# Side-chain edits in a minibinder against a Clostridium phage tail assembly chaperone

The target is a phage tail assembly chaperone from Clostridium, or possibly one domain of it.

Target sequence: MINLNIKDVLENAGILDEKNSEKTKELEIASLKDIGDGKITIKSFDDETLDRIEKMSKTAFELNKNAVYQGCIEPNLKDKEFQEGLKCKANPLGVVRKMFSRAEVEMIATEIGKLSGMYQQKDMVKEIKN

Starting binder sequence: SVFRKFSEKEKAQFKAFALEKAKKTFSKEEVEQMKGVSDEELVEIYQEQAKEDEDVEAFLEEFLEEIENQ

Predicted complex (target, then binder):
Amino acid sequence: MINLNIKDVLENAGILDEKNSEKTKELEIASLKDIGDGKITIKSFDDETLDRIEKMSKTAFELNKNAVYQGCIEPNLKDKEFQEGLKCKANPLGVVRKMFSRAEVEMIATEIGKLSGMYQQKDMVKEIKN
Amino acid sequence: SVFRKFSEKEKAQFKAFALEKAKKTFSKEEVEQMKGVSDEELVEIYQEQAKEDEDVEAFLEEFLEEIENQ
């Protein structure tokens, strides 16, 4: 049995870069099917971004809204003209609830979490028994 | 009630409160965008959003409690 050691990690640094790379995914939003085929693009978060979102959010739903705001890259929810058109200029986070229902926000945030590795798959980490 | 009409003083106080909180969560560009909104319009936007967003309603409640303790 060979434990992971620093020398082996350094020799395989490219694997670490890919493991930690930003990922993207398209989602279909059924309620929006008549607007650009109802598709949005989400991205994964690195650990620093996840930590910031968790620290800046006071409730579970606020965490979901912040995740969607930061993680939905198409459409770009941070676009100034988009926010002005939805009358969210004074409170940009409000664009999320203007675009998506409460249920959709939760589902999209869950998909961002999955893409970010927040939901443990079976065998991601296992205890070693004698 | 968070949906009541705010006085001109309260509108200005709310904008200062909202900007101070926003500096912790939004980019400098987003904060500058909020600064460009009049006191009246900013209160109106928050009150409208609060109708369907419990987090925004709670934010307005926090503000009203804070100015009550001053």
């Amino acid at each position: 049995m060979i434990n992971l050691n620093i020398k082996d990690v350094l020799e395989n640094a490219g694997i670490l870069d890919e493991k930690n790379s930003e990922k993207t995914k398209e989602l279909e939003i059924a309620s929006l099917k008549d607007i650009g085929d109802g598709k949005i693009t989400i991205k994964s978060f690195d650990d620093e971004t996840l930590d910031r979102i968790e620290k800046m959010s006071k409730t579970a739903f606020e965490l979901n809204k912040n995740a969607v705001y930061q993680g939905c890259i198409e459409p770009n929810l941070k676009d100034k003209e988009f926010q002005e058109g939805l009358k969210c200029k004074a409170n940009p986070l409000g664009v999320v609830r203007k675009m998506f229902s409460r249920a959709e926000v939760e589902m999209i945030a869950t998909e961002i979490g999955k893409l970010s590795g927040m939901y443990q798959q079976k065998d991601m980490v296992k205890e070693i028994k004698n | 009630s968070v949906f009541r009409k705010f006085s001109e003083k309260e509108k200005a106080q709310f904008k200062a409160f909202a900007l101070e909180k926003a500096k912790k969560t939004f980019s400098k560009e987003e904060v500058e965008q909020m600064k460009g909104v009049s006191d009246e319009e900013l209160v109106e936007i928050y009150q409208e959003q609060a109708k369907e967003d419990e987090d925004v309603e709670a934010f307005l409640e926090e503000f009203l409690e804070e100015i009550e303790n001053q």

All structures and binding outcomes here were predicted by computer, and none was measured.

1. The first design put Gly36Glu into helix 2 of the starting binder, the initial baseline. The glycine had no consistent contact with the target. Computed binding stayed about level, and the edit was set aside. The glutamate formed a salt bridge with target Lys89, but binder Gln33 traded its hydrogen bonds for packing against target Lys80, perhaps offsetting any benefit.

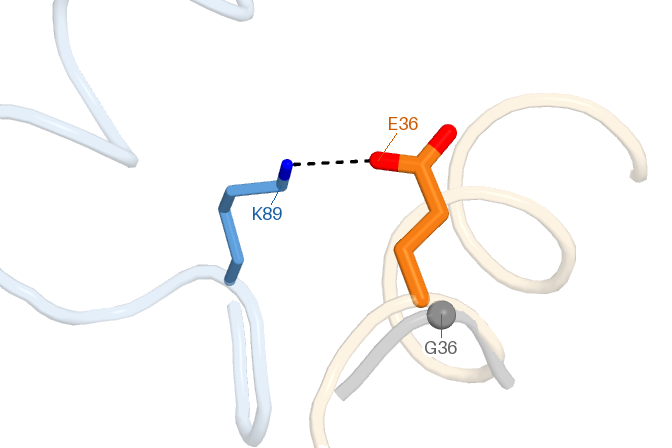
Gly36Glu beside target Lys89, with the old residue in gray, the new one in orange and the target in blue. Throughout, dashed lines are the polar contacts of just the one model drawn; the discussion ignores those that don't recur across predictions.

2. Glu30Phe replaced a helix 2 glutamate that lay against target Tyr69 and hydrogen-bonded to it. The design ranked lower and was dropped. It could not be placed reliably on the target, though phenylalanine's inability to make that hydrogen bond is a plausible cause.

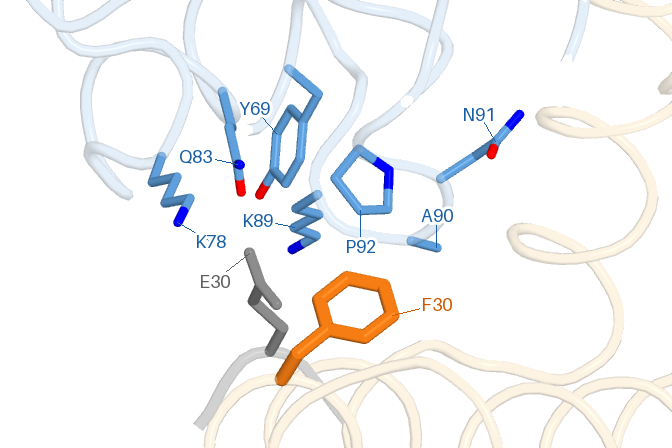
Glu30Phe with nearby target residues, including Tyr69, Lys78 and Pro92.

3. In the loop after helix 1, Phe26Gly removed a ring that nestled against target Tyr69, Pro92 and Leu93. This design came out far behind in the prediction, so phenylalanine stayed. No dependable bound structure emerged. Glycine probably left that hydrophobic patch uncovered and made the loop more flexible.

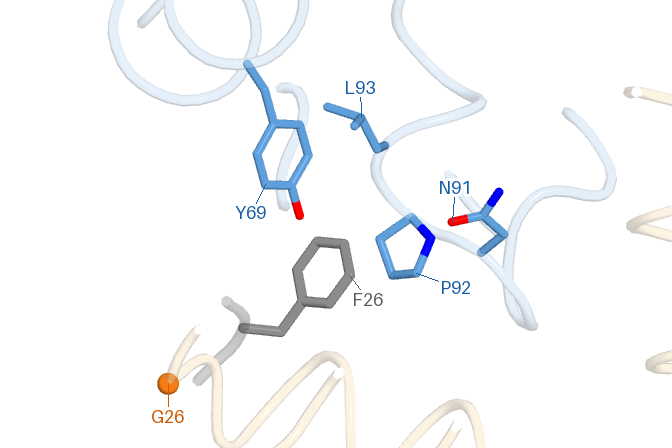
Phe26Gly overlaid on the baseline's pose, with target Tyr69, Asn91, Pro92 and Leu93.

4. Leu42Met changed a helix 3 residue that rested on target Ala90. Computed binding went up sharply, and the design became the baseline. Methionine touched the same alanine, so the contacts alone do not explain the gain. Its flexible, unbranched chain may have fitted the space better than leucine's forked one.

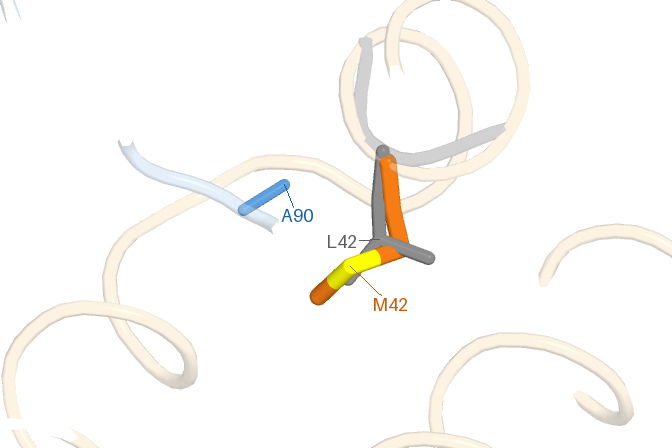
Leu42Met next to target Ala90.

5. Gly36Glu was tried again, now alongside Met42, at a glycine that still lacked a steady partner. The design ranked higher and became the baseline. Glu36 formed salt bridges with target Lys80 and Lys89 and also packed against Lys89, which it had not done in the first design. That packing may have mattered more than the charge. The same edit can fare differently in a different background.

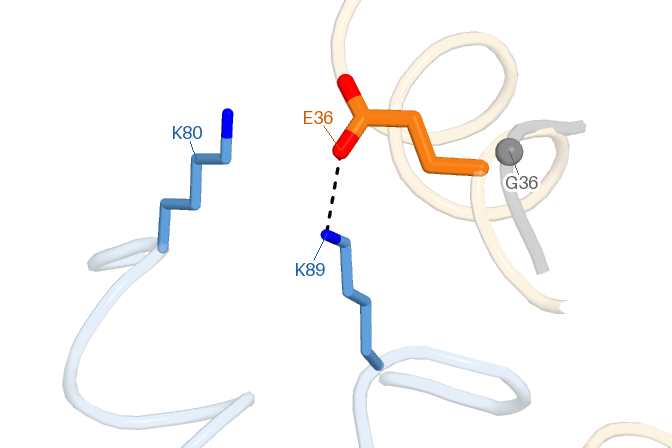
Gly36Glu with target Lys80 and Lys89.

6. In helix 3, Gln49Asp shortened a side chain that touched target Asn91 and hydrogen-bonded to it. The ranking hardly moved, and glutamine was retained. Aspartate kept a hydrogen bond to Asn91 and added a salt bridge to target Lys98. Lost packing on Asn91, and between binder Phe26 and target Leu93, may have cancelled the gain.

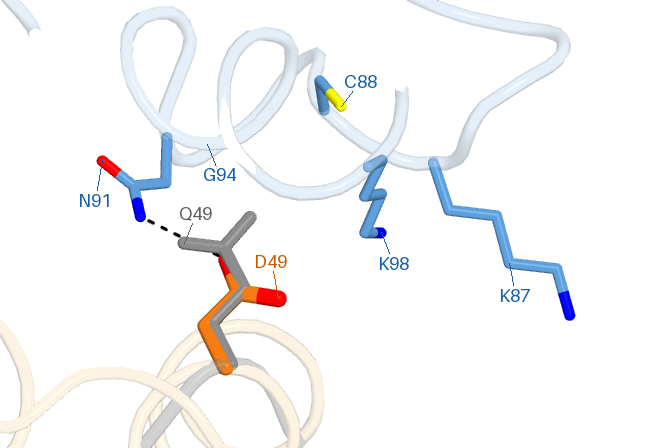
Gln49Asp among target Lys87, Cys88, Asn91, Gly94 and Lys98.

7. Glu62Gln neutralized a residue in the binder's helix 4 that formed a salt bridge with target Lys58. Predicted affinity was essentially unchanged, and the baseline stood. Glutamine hydrogen-bonded to the same lysine, suggesting that a neutral polar partner was enough there.

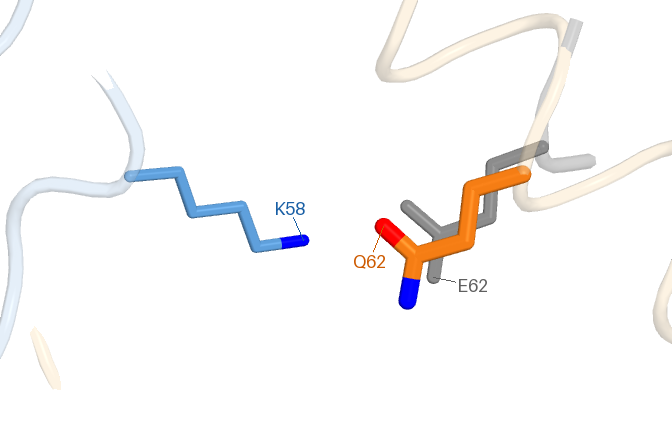
Binder edit Glu62Gln beside target Lys58.

8. Asp53Trp placed a bulky ring in the loop between helices 3 and 4, where aspartate had lain against target Lys65 in a salt bridge. The design ranked far worse and was discarded. Tryptophan instead leaned on target Gly94, Arg97 and Lys98. Meanwhile, binder Asp55 lost its hydrogen bonds to target Thr59 and Glu62, and binder Met34 lost touch with target Ala90. The new packing apparently could not repay the disruption.

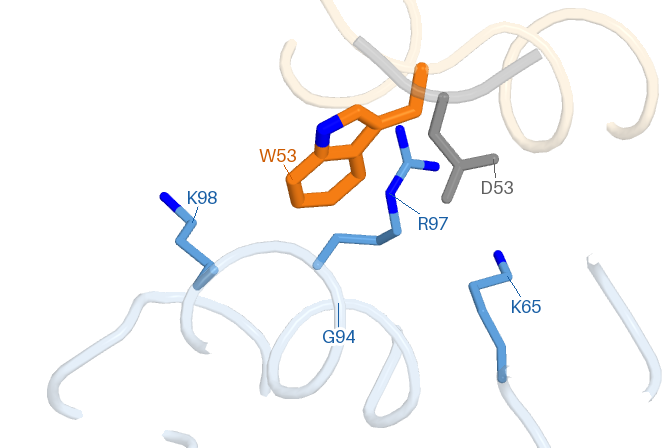
Asp53Trp with target Lys65, Gly94, Arg97 and Lys98.

9. Gln33Asn trimmed one carbon from a helix 2 side chain that sat against target Lys80 in the baseline. It came out ahead in the prediction and was carried forward with Met42 and Glu36. Asparagine touched the same lysine, leaving no obvious explanation in the contacts. A shorter amide may have given up less freedom of movement on binding.

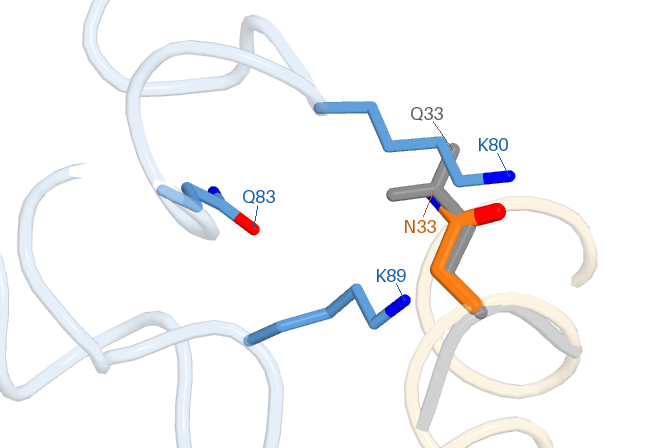
Gln33Asn near target Lys80, Gln83 and Lys89.

10. At the same position, Asn33Tyr exchanged the small amide touching target Lys80 for an aromatic ring. The design ranked about even with the baseline, which kept asparagine. Tyrosine contacted target Lys80 and Lys89 and hydrogen-bonded to target Glu84. Binder Glu29 took over the Lys80 salt bridge from Glu36, binder Gln49 gained a hydrogen bond to the backbone of target Asn91, and binder Glu30 lost its packing on target Tyr69. These shifts seem to have balanced out.

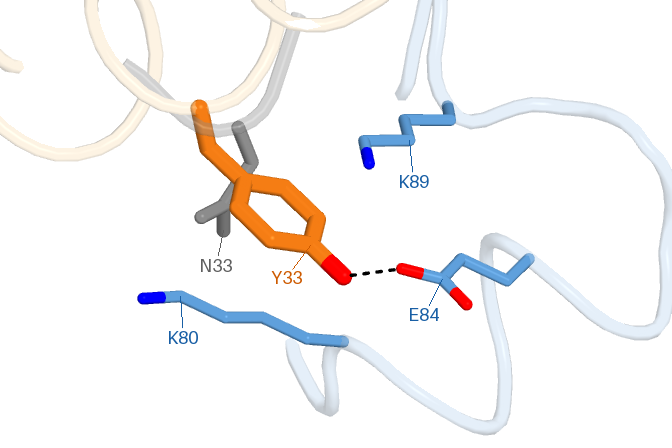
Asn33Tyr with target Lys80, Glu84 and Lys89.

11. Phe26Trp enlarged the loop residue covering target Tyr69, Pro92 and Leu93. The edit was expected to reduce affinity and was not kept. Tryptophan reached the same residues, so the cause was not a missing partner. The patch may simply have matched phenylalanine's size and shape more closely.

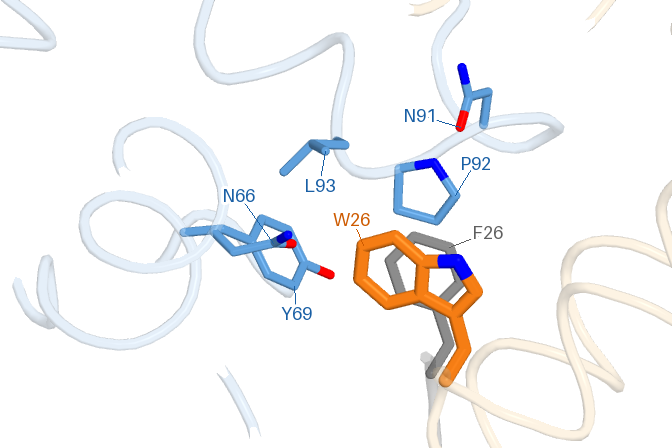
Phe26Trp with target Asn66, Tyr69, Asn91, Pro92 and Leu93.

12. Glu52Lys reversed the charge of a helix 3 residue whose backbone hydrogen-bonded to target Arg97. Computed binding held steady, and glutamate remained. Lysine made the same bond, as might be expected for a contact that does not use the side chain.

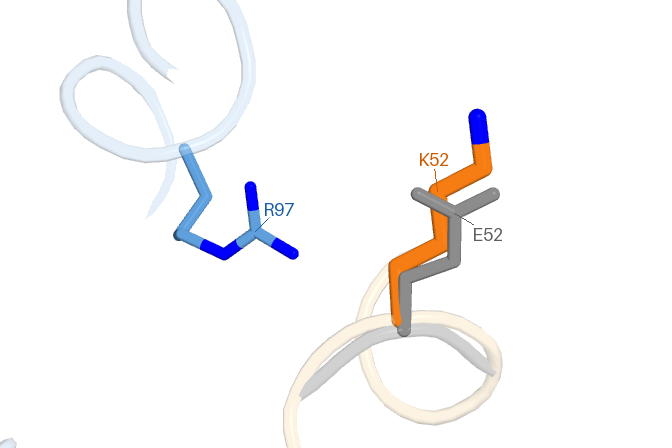
Glu52Lys beside target Arg97.

13. Asp55Ser altered a well-connected residue in helix 4. The aspartate hydrogen-bonded to target Thr59 and the backbone of target Glu62, lay against that glutamate and target Lys65, and formed a salt bridge with the lysine. Computed binding went down, so aspartate stayed. Serine made only a hydrogen bond to Lys65, probably being too short, and lacking the charge, to sustain the network. A new contact between binder Glu30 and target Lys78 did not make up the difference.

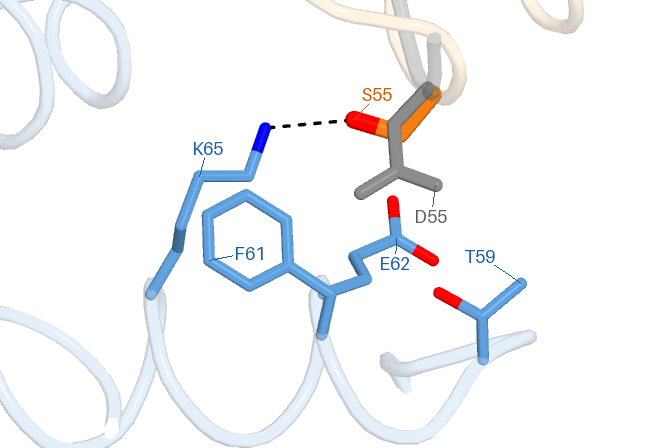
Asp55Ser with target Thr59, Phe61, Glu62 and Lys65.

14. Asp53Glu lengthened the loop residue paired with target Lys65 while preserving its charge. The design ranked worse and was left behind. Glutamate kept the salt bridge and touched target Arg97, but binder Asp55 again lost its hydrogen bonds, and binder Phe26 slipped off target Leu93. As with tryptophan, a larger residue here appeared to disturb the neighboring network.

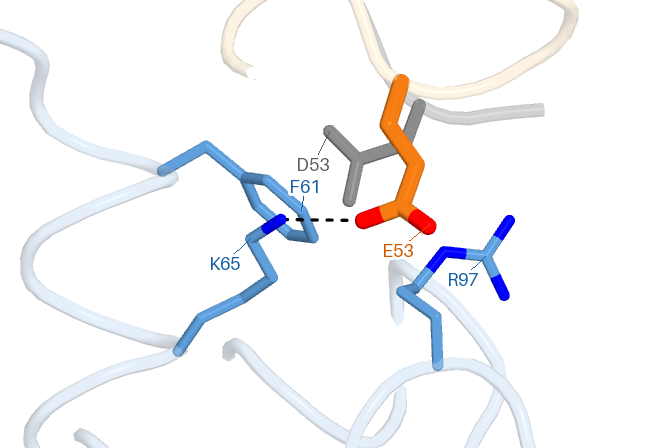
Asp53Glu near target Phe61, Lys65 and Arg97.

15. Glu36Lys flipped the charge of the helix 2 residue that formed salt bridges with target Lys80 and Lys89 and lay along the latter. The prediction showed little difference, and the baseline kept glutamate. Lysine lost the salt bridges but still packed against Lys89, while binder Gln49 gained a hydrogen bond to the backbone of target Asn91. This suggested that a long side chain counted for more than its charge.

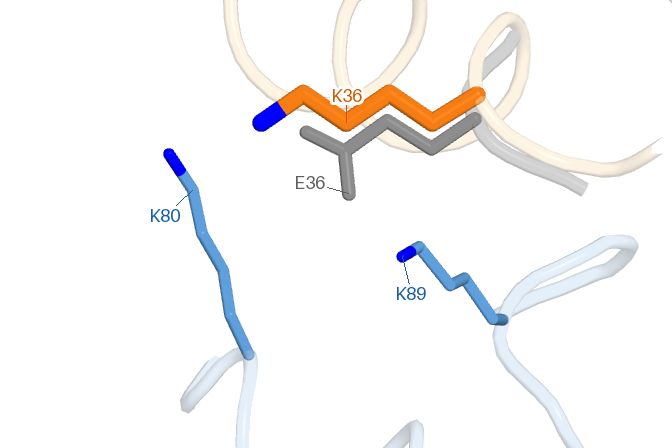
Glu36Lys with target Lys80 and Lys89.

16. Asn33Asp put a negative charge on the helix 2 residue resting against target Lys80. It came out behind in the prediction and was not adopted. Aspartate kept the packing and added a salt bridge to Lys80, so the contacts do not account for the decline. The cost of stripping water from a charged group, or repulsion from the binder's nearby glutamates, might have contributed.

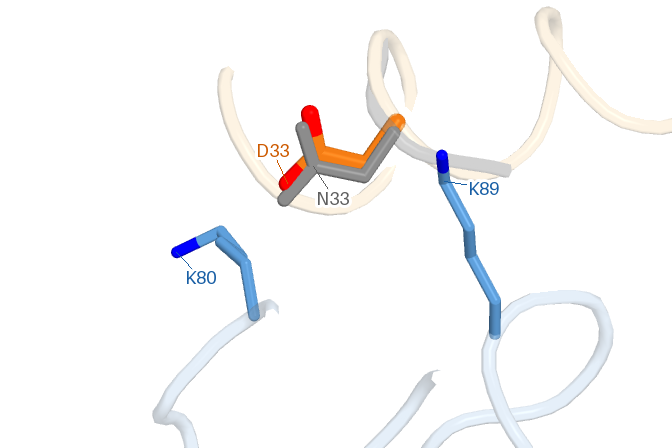
Asn33Asp beside target Lys80 and Lys89.

17. Also in helix 2, Met34Asp swapped out a side chain that contacted target Ala90 and Pro92. Computed binding went down steeply, and methionine was retained. The binder's placement was too uncertain to read new contacts. A short, charged residue was probably a poor match for this nonpolar surface.

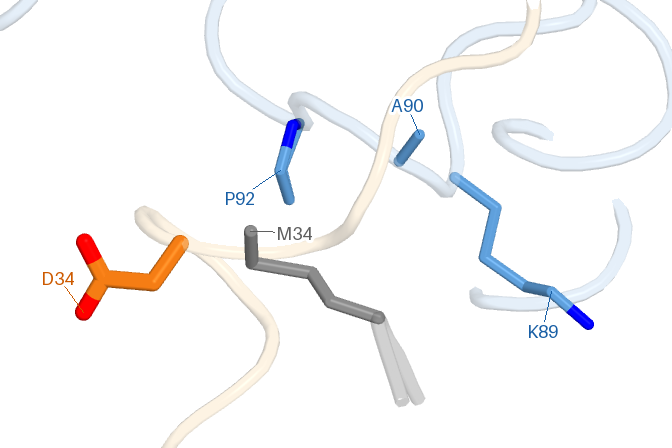
Met34Asp overlaid on the baseline's pose, with target Lys89, Ala90 and Pro92.

18. Glu52Gln removed the charge from the helix 3 residue that held target Arg97 through its backbone. The design ranked much like the baseline and did not replace it. The hydrogen bond persisted, as it had with lysine, again suggesting a tolerant position.

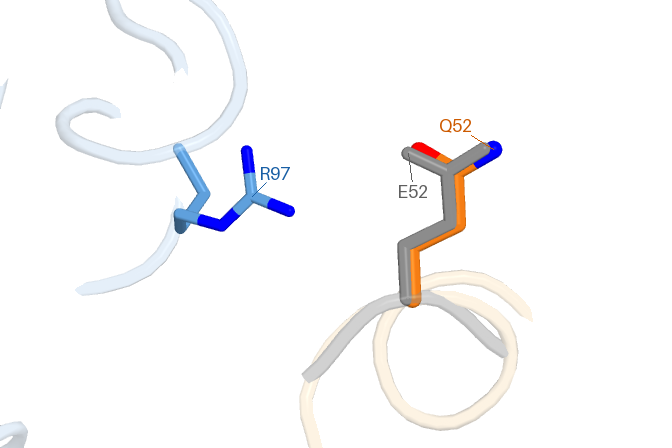
Glu52Gln next to target Arg97.

19. Ile45Leu moved the branch point of a helix 3 side chain that sat on target Ala90. The design ranked lower, so isoleucine stayed. Leucine still touched Ala90 and also reached target Lys87, while binder Glu36 ended up near the similarly charged target Glu84. Either that repulsion or a poorer fit around Ala90 could have been responsible.

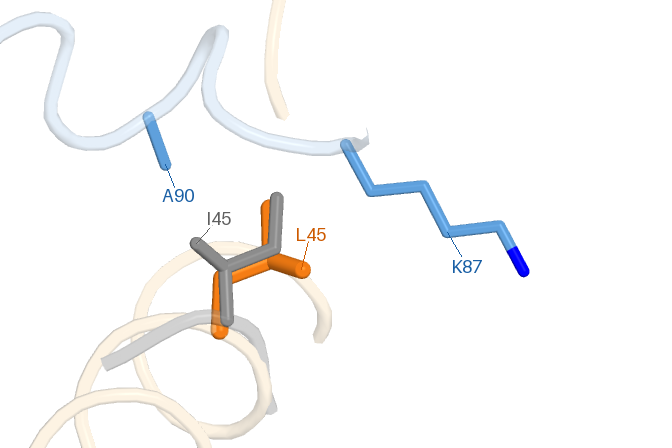
Ile45Leu with target Lys87 and Ala90.

The best design overall was the ninth, which combined Leu42Met, Gly36Glu and Gln33Asn. It ranked far higher than the starting binder, and its interface was predicted with confidence.

Final binder sequence: SVFRKFSEKEKAQFKAFALEKAKKTFSKEEVENMKEVSDEEMVEIYQEQAKEDEDVEAFLEEFLEEIENQ

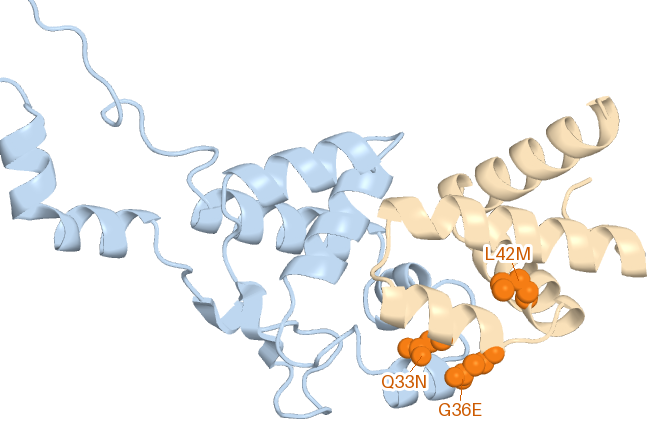
The final complex, with the target in pale blue, the binder in pale orange and the side chains from Gln33Asn, Gly36Glu and Leu42Met as orange spheres.

Against this target, the predictions favored well-fitted hydrophobic side chains over target Tyr69, Ala90, Pro92 and Leu93. On the binder, that meant phenylalanine at 26, methionine at 34 and 42, and isoleucine at 45. They also favored short acidic residues at binder positions 53 and 55 around target Lys65, and a hydrogen-bonding glutamate at 30 facing target Tyr69. Near target Lys80 and Lys89, the preference was for neutral asparagine or tyrosine at binder position 33 and a long side chain of either charge at 36. Binder positions 49, 52 and 62 tolerated the polar replacements tried.

The predictions argued most strongly against stripping the ring from binder position 26, putting aspartate at 34 or adding bulk at 53. They also disfavored phenylalanine at 30, aspartate at 33, serine at 55, and even the conservative-looking Phe26Trp, Asp53Glu and Ile45Leu. Although this target surface is rich in lysines, an extra salt bridge was no guarantee of higher predicted affinity, and side-chain fit appeared to matter more.